Client: The target is the bacterial nucleoid-associated protein CEE35_06130: MIPDVSKLLRQFQKIQGEMKKVQEELAKEEVNGSSGGGMVEVTINGKFEVVDVRIEKKLLKGDDAEMLEDLILAAVNSAMSKVQELIKERLGQITGGLQLPGMGIPGLFG

The starting nanobody, numbered sequentially along its chain, is: DVQLQESGGGLVQAGGSLRLSCAASGSISSFRRVGWWRQAPGKEREFVARIRNAKRTSLADSVKGRFTISIDSAENTLALQMNRLKPEDTAVYYCFASSDDRYWGQGTQVTVSS

Here is the predicted structure of the unmutated complex.
Amino acid sequence: MIPDVSKLLRQFQKIQGEMKKVQEELAKEEVNGSSGGGMVEVTINGKFEVVDVRIEKKLLKGDDAEMLEDLILAAVNSAMSKVQELIKERLGQITGGLQLPGMGIPGLFG
Amino acid sequence: DVQLQESGGGLVQAGGSLRLSCAASGSISSFRRVGWWRQAPGKEREFVARIRNAKRTSLADSVKGRFTISIDSAENTLALQMNRLKPEDTAVYYCFASSDDRYWGQGTQVTVSS
Repeated sequence: MIPDVSKLLRQFQKIQGEMKKVQEELAKEEVNGSSGGGMVEVTINGKFEVVDVRIEKKLLKGDDAEMLEDLILAAVNSAMSKVQELIKERLGQITGGLQLPGMGIPGLFG
Repeated sequence: DVQLQESGGGLVQAGGSLRLSCAASGSISSFRRVGWWRQAPGKEREFVARIRNAKRTSLADSVKGRFTISIDSAENTLALQMNRLKPEDTAVYYCFASSDDRYWGQGTQVTVSS
């Protein structure tokens, strides 16, 4: 039941403004994902951009491409999990712990 | 060949602070990555903190808000300020620096007693 469309629109605009501010702040934060005790590392920022990849040189000298692929996959998933938690935490701080399900706003994070 | 030497480790009570330093034979700020990893007995090495391109800082979730990483260009050292230490922070702390290859220090023991 939404009897006052103007009030809902103002709430949406406030949320949009706060989300843009959070996105700008998150762009400056980075997380580190790793696998194999640090043999592969992936760095992702709060805008979901991969900004660094490091692979231990000894992995490049073998001919076990599947092992390297597995290590890269694990490092990417590790970093992705950490950046998702970072965003969730920052959204919780801005929304006071409210998650707005069904908001479905295209482009909210990109 | 890059030489890295850690200092500042020791025994401290929970809630206390320590400052680790890492001296390098080359310019610390010229490395693509500098930072700290740690290894507790019987556990794998784990990432603690890193500065990338002398500018971008990353910290592990377990130390955010308690640890600060910095470069002192005048002293050519990498520092790790560790506040509100917990027994879980007990480990050997290793300085690293990397561009093409990764270089490690010998490690400094940090022990946090309850």

Consultant: Every structure and every effect on binding here is a computer prediction, not a measurement.

Client: What does R102K do in the nanobody's CDR3?

Consultant: It is predicted to impair binding. Binder Arg102 forms a salt bridge with target Glu41 and lies against target Arg54 despite their like charges. Lysine keeps the charge but yields no reliable pose, so arginine's broad, flat guanidinium group may matter. The starting design remains the template.

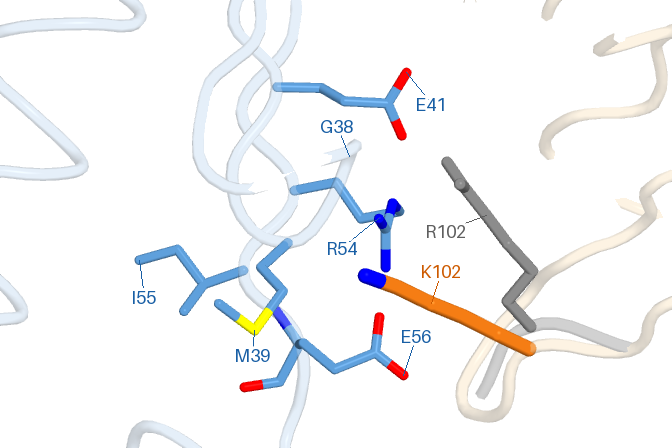
R102K is overlaid on the template's pose, with the old side chain gray, the new one orange, and target residues including Glu41 and Arg54 blue. Here and below, any dashes link polar atoms that lie close in one sampled model; the text counts only contacts that most of the models share.

Client: What about A54G with T57L, in CDR2?

Consultant: The pair is predicted to improve binding and becomes the template. Binder position 54 has no consistent target contact before or after, and position 57 only grazes target Glu30 as either threonine or leucine. The contacts don't explain the gain, and neither mutation can be credited alone.

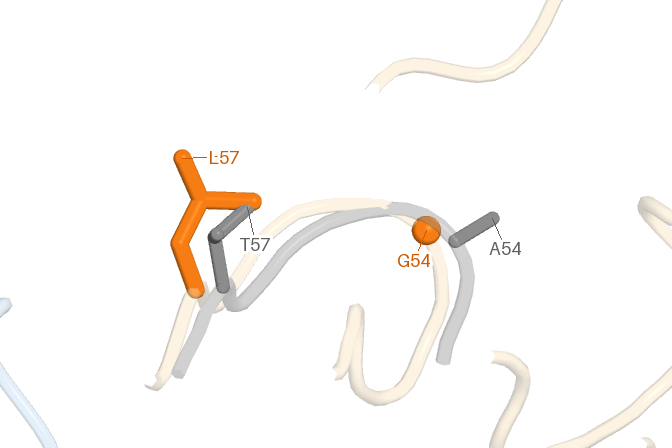
T57L and A54G are shown, with no target residue near enough to draw.

Client: And S58R in CDR2 with D100W in CDR3?

Consultant: They are predicted to impair binding severely. Binder Ser58 hydrogen-bonds to the backbone of target Glu30, while binder Asp100 just brushes target Lys57. With two much bulkier side chains, the nanobody has no dependable placement. Either mutation could be responsible, and neither is kept.

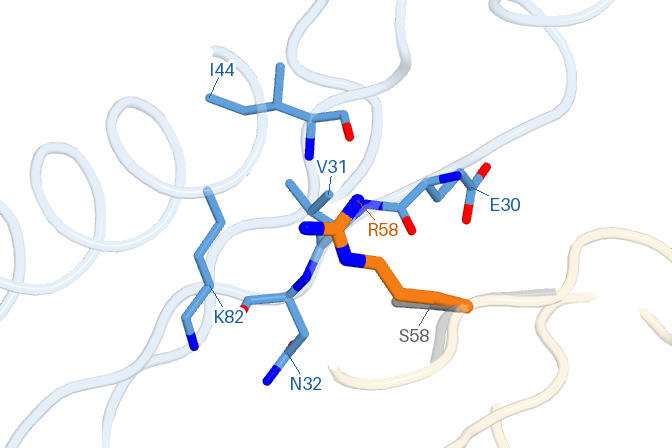
S58R is overlaid on the template's pose near target Glu30, Val31 and Asn32.

Client: How does S58M fare alone?

Consultant: It is predicted to impair binding sharply. A small side chain touching the target's backbone gives way to a long, hydrophobic one, and no convincing complex emerges. There may be too little room beside that strand for methionine.

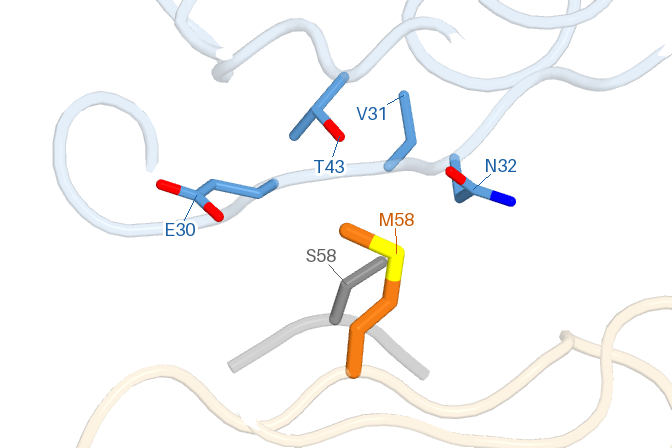
S58M appears with target Glu30, Val31, Asn32 and Thr43.

Client: What happens with R50I and R56G, both in CDR2?

Consultant: This variant is predicted to impair binding greatly, and its pose is uncertain. In the template, Arg50 hydrogen-bonds to target Asn32 and Thr43, and binder Arg56 rests against target Glu30. Isoleucine cannot make those bonds and glycine has no side chain, so either loss could matter.

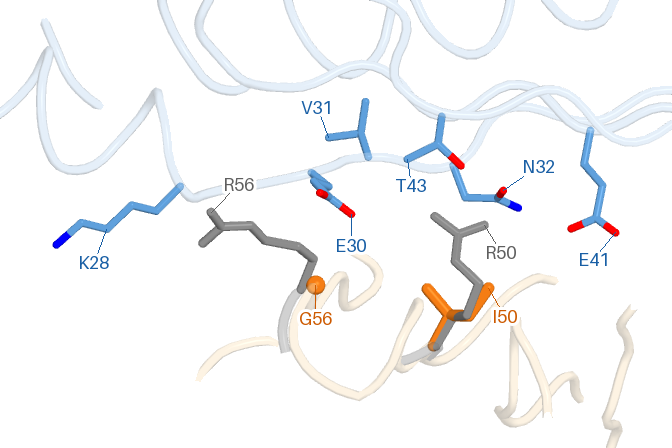
R50I and R56G are shown with target residues including Glu30, Asn32 and Thr43.

Client: And R33Y in CDR1 with R52Q in CDR2?

Consultant: Together they are predicted to impair binding severely. Binder Arg33 forms a salt bridge with target Asp52, and binder Arg52 forms one with target Glu30. Both replacements are neutral, and the variant finds no clear pose. Lost charge pairing is a plausible cause, though the two effects can't be separated.

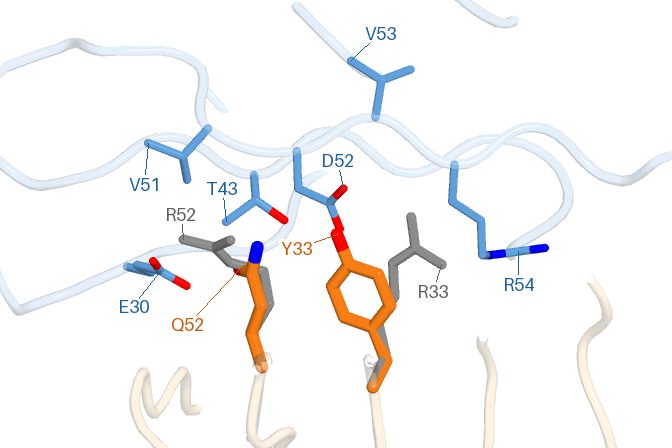
R33Y and R52Q are overlaid on the template's pose near target Glu30, Val51, Asp52 and Val53.

Client: What about R50Y with D100R?

Consultant: That combination is predicted to impair binding heavily, with no trustworthy placement. Tyrosine puts a rigid ring where binder Arg50 reaches target Asn32 and Thr43, while D100R brings a positive charge near target Lys57. Poor fit, repulsion or both could be at work.

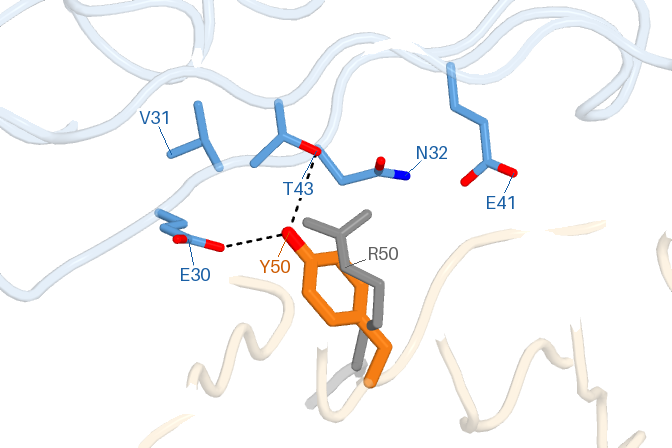
R50Y is shown among target residues including Asn32, Glu41 and Thr43.

Client: What does R56P do?

Consultant: It is predicted to impair binding, and the pose becomes unreliable. Proline probably cannot reproduce the way binder Arg56 lies along target Glu30, and it may also constrain the CDR2 backbone.

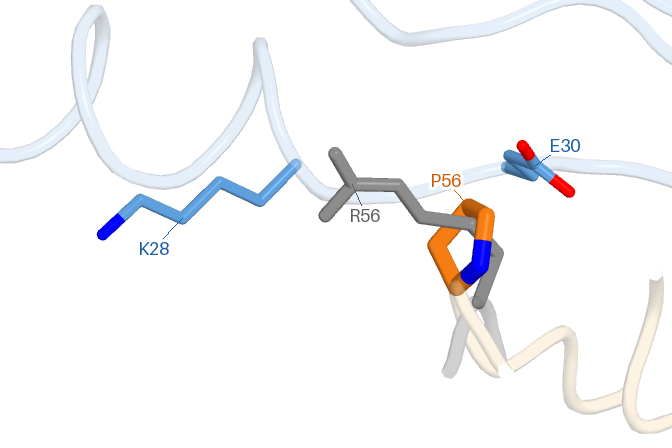
R56P appears beside target Lys28 and Glu30.

Client: How about R52K?

Consultant: The swap is predicted to impair binding strongly. Besides pairing with target Glu30, binder Arg52 sits against target Val51 and Asp52. Lysine gives no well-defined complex, suggesting that this site needs arginine's reach and shape as well as its charge.

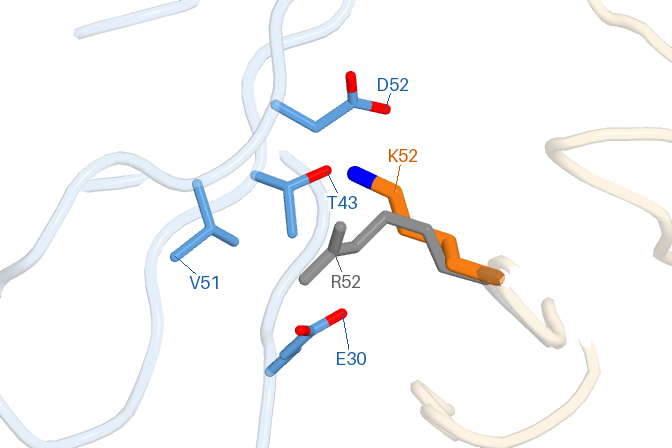
R52K is overlaid on the template's pose with target Glu30, Thr43, Val51 and Asp52.

Client: And S58F?

Consultant: Phenylalanine is predicted to impair binding severely, leaving no credible pose. It puts a large ring where binder Ser58 meets the backbone of target Glu30. As with methionine, crowding is the likely explanation.

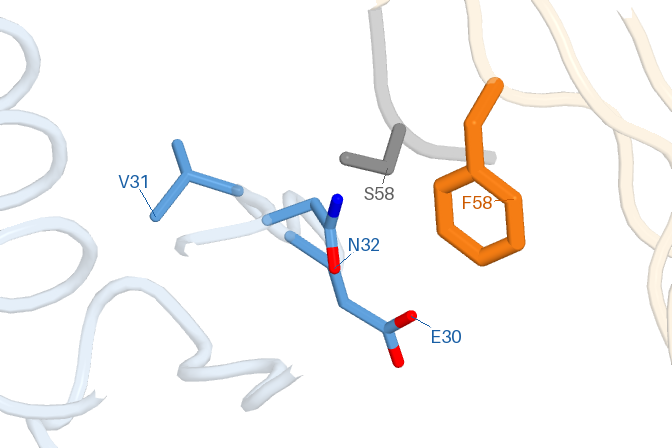
S58F is shown with target Glu30, Val31 and Asn32.

Client: What comes of R33W with L57E?

Consultant: These are predicted to impair binding greatly, and the nanobody cannot be placed reliably. Tryptophan cannot replace binder Arg33's salt bridge to target Asp52. Meanwhile, L57E sets an acid near target Glu30, which the leucine only skims. Both could worsen the charge match, in unknown shares.

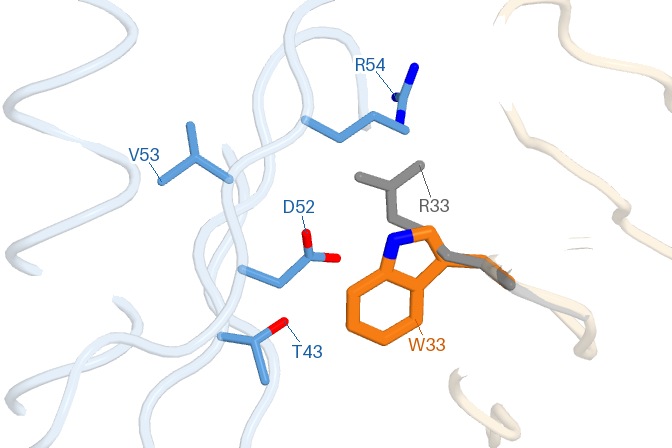
R33W is overlaid on the template's pose near target Thr43, Asp52, Val53 and Arg54.

Client: What about D101Q in CDR3?

Consultant: It is predicted to impair binding sharply. Binder Asp101 forms a salt bridge with target Lys57. Glutamine is polar but uncharged, and the variant has no settled pose, which suggests that this charge pair helps anchor CDR3.

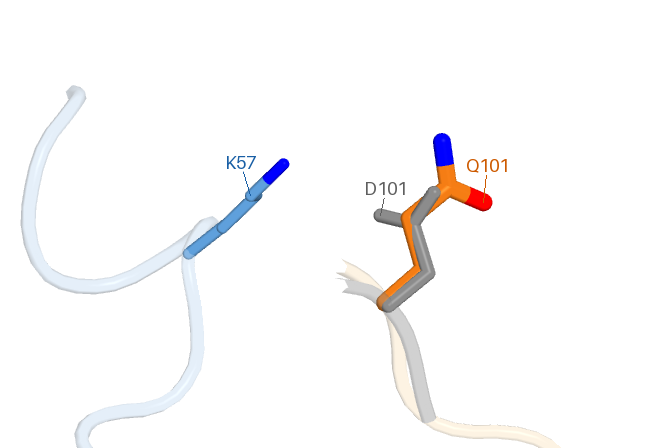
D101Q is overlaid on the template's pose beside target Lys57.

Client: And S58A together with D100K?

Consultant: The pair is predicted to impair binding severely, without a dependable pose. Alanine removes the hydroxyl that bonds to target Glu30's backbone, and lysine reverses a charge near target Lys57. This variant alone cannot say which matters.

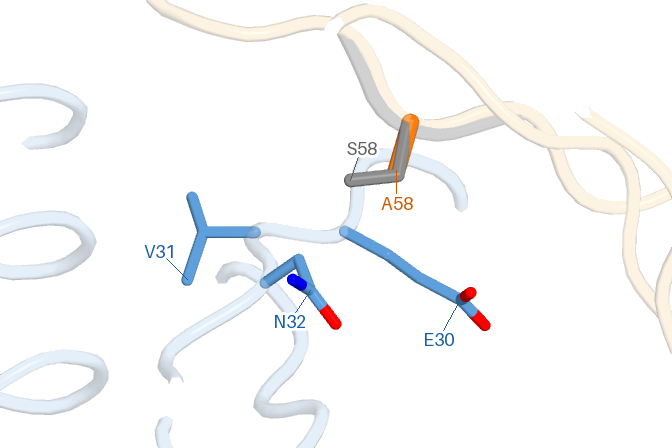
S58A is overlaid on the template's pose with target Glu30, Val31 and Asn32.

Client: How does R33S do by itself?

Consultant: It is predicted to impair binding heavily. Binder Arg33 pairs with target Asp52, hydrogen-bonds to the backbone of target Val53 and leans on target Arg54. Serine seems too short to do those jobs, and no clear complex forms in the prediction. The template still carries only A54G and T57L.

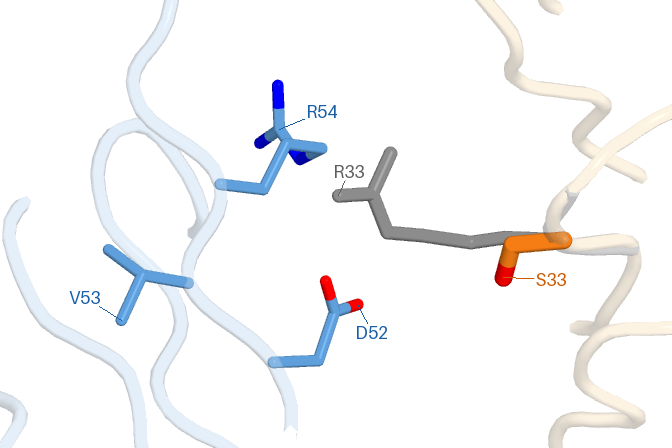
R33S is overlaid on the template's pose near target Asp52, Val53 and Arg54.

Client: What does S98D do in CDR3?

Consultant: It is predicted to improve binding greatly and joins the template. Binder Ser98 hardly reaches target Arg54, whereas aspartate forms a salt bridge with it. That target arginine is already near binder Arg102, and now has binder Arg33's charge close by too. The acid probably both adds an attraction and eases repulsion in this positive cluster.

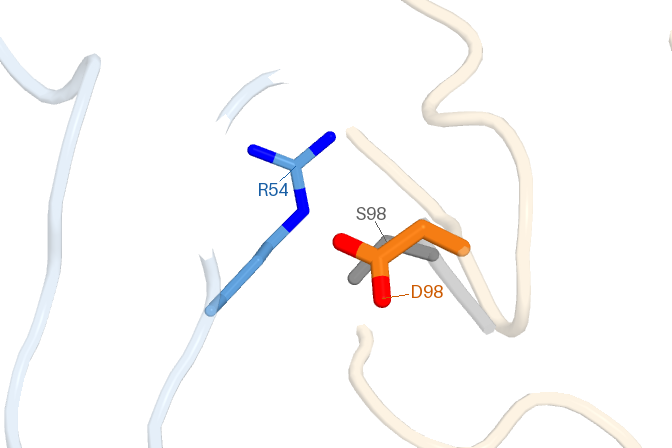
S98D is shown with target Arg54.

Client: On that template, what about R56K with S58N?

Consultant: They are predicted to impair binding and are not kept. Binder Lys56 makes only glancing contact with target Glu30, where arginine lies against it. Binder Asn58 hydrogen-bonds to that glutamate, replacing serine's bond to its backbone. Elsewhere, binder Arg50 gains a salt bridge with target Glu41, while binder Arg52 loses its contact with target Val51. Looser packing may outweigh the new bridge, but neither mutation is isolated.

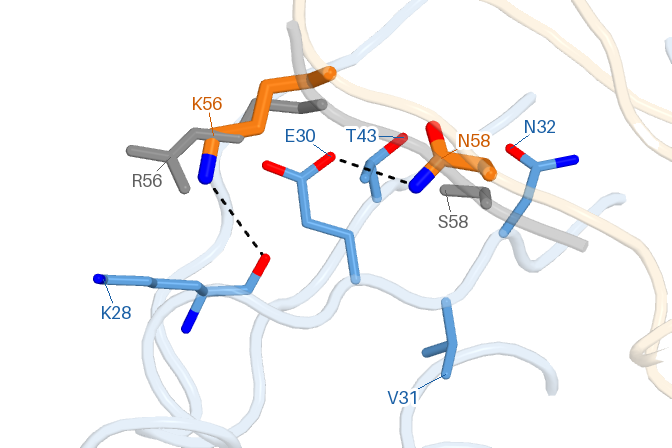
S58N and R56K appear with target residues including Lys28, Glu30 and Val31.

Client: And S58E?

Consultant: Glutamate is predicted to impair binding severely, with no reliable placement. It is longer than serine, so it may crowd the target strand, and its charge could also repel target Glu30.

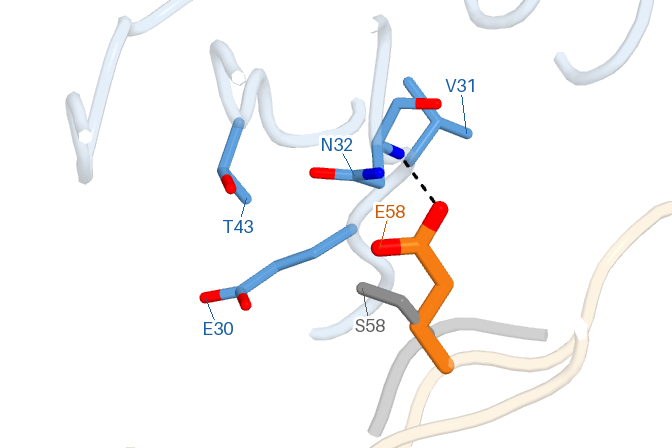
S58E is shown near target Glu30, Val31, Asn32 and Thr43.

Client: What about S58A alone?

Consultant: It is predicted to improve binding and enters the template. Alanine trades the backbone hydrogen bond for close packing against target Glu30 and Val31, while binder Arg50 loses its hydrogen bond to target Asn32. Small size thus appears to matter more than the hydroxyl. This also casts suspicion on D100K in the earlier pairing, although that variant lacks Asp98.

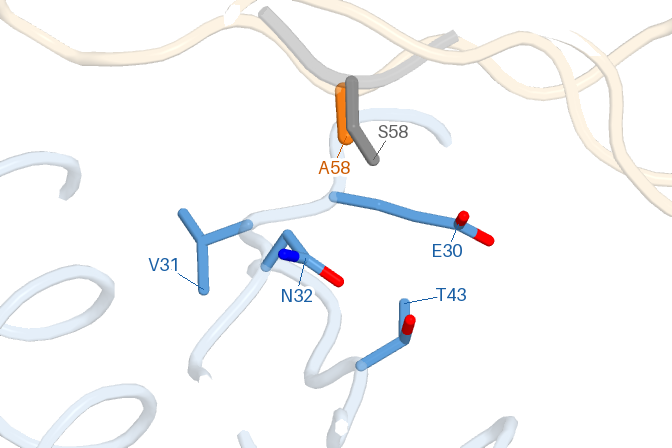
S58A appears with target Glu30, Val31, Asn32 and Thr43.

Client: And R56P with R102Q?

Consultant: This variant is predicted to impair binding greatly, so the template stands. Binder Arg56 rests on target Lys28 and Glu30, but proline makes no lasting contact. Binder Gln102 gives up arginine's contacts with target Glu41 and Arg54, instead hydrogen-bonding to the backbone of target Ile55 and Lys57.

Other contacts shift too. Binder Arg45 pairs with target Glu56, binder Phe96 meets target Arg54, and binder Asp100 gains a backbone hydrogen bond to target Lys57. Binder Arg33's charge moves away from target Arg54, but binder Trp37 leaves target Gly37 and binder Asp98 loses its salt bridge. The new contacts apparently cannot make up for the losses.

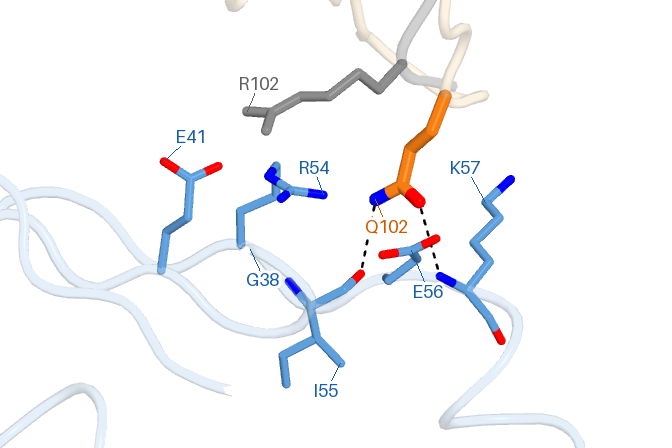
R102Q is shown with target residues including Glu41, Arg54, Ile55 and Lys57.

Client: Which design is best overall?

Consultant: The one carrying A54G, T57L, S58A and S98D. It is predicted to bind far better than the starting nanobody, with moderate confidence in its modelled interface. Its sequence is: DVQLQESGGGLVQAGGSLRLSCAASGSISSFRRVGWWRQAPGKEREFVARIRNGKRLALADSVKGRFTISIDSAENTLALQMNRLKPEDTAVYYCFADSDDRYWGQGTQVTVSS

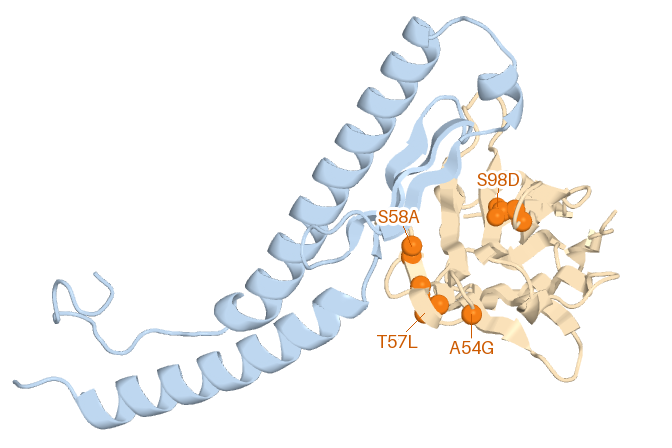
The whole final complex shows the target in pale blue and the binder in pale orange, with side chains that differ from the start as orange spheres.

Client: So what does this target want from a binder?

Consultant: The predictions favor arginines facing the acids on its strands: binder Arg32 and Arg33 at target Asp52, binder Arg50 and Arg52 at target Glu30, and binder Arg102 at target Glu41. They also favor CDR3 acids, with Asp98 facing target Arg54 and Asp101 facing target Lys57.

Around those pairs, the binder's framework Trp37 covers target Gly37, Gly38 and Glu41, and its Phe47 covers target Asn32, though no variant probes these two or Arg32. In CDR2, Arg56 lies along target Lys28 and Glu30, Leu57 makes a backbone-to-backbone hydrogen bond with that glutamate, and position 58 does best as a small alanine.

The predictions argue against anything larger than serine at binder position 58, proline at 56, lysine in place of arginine at 52 or 102, and removing the charge at 33 or 101. Bulky or positive residues at 100 also look risky, but they appear only alongside other mutations.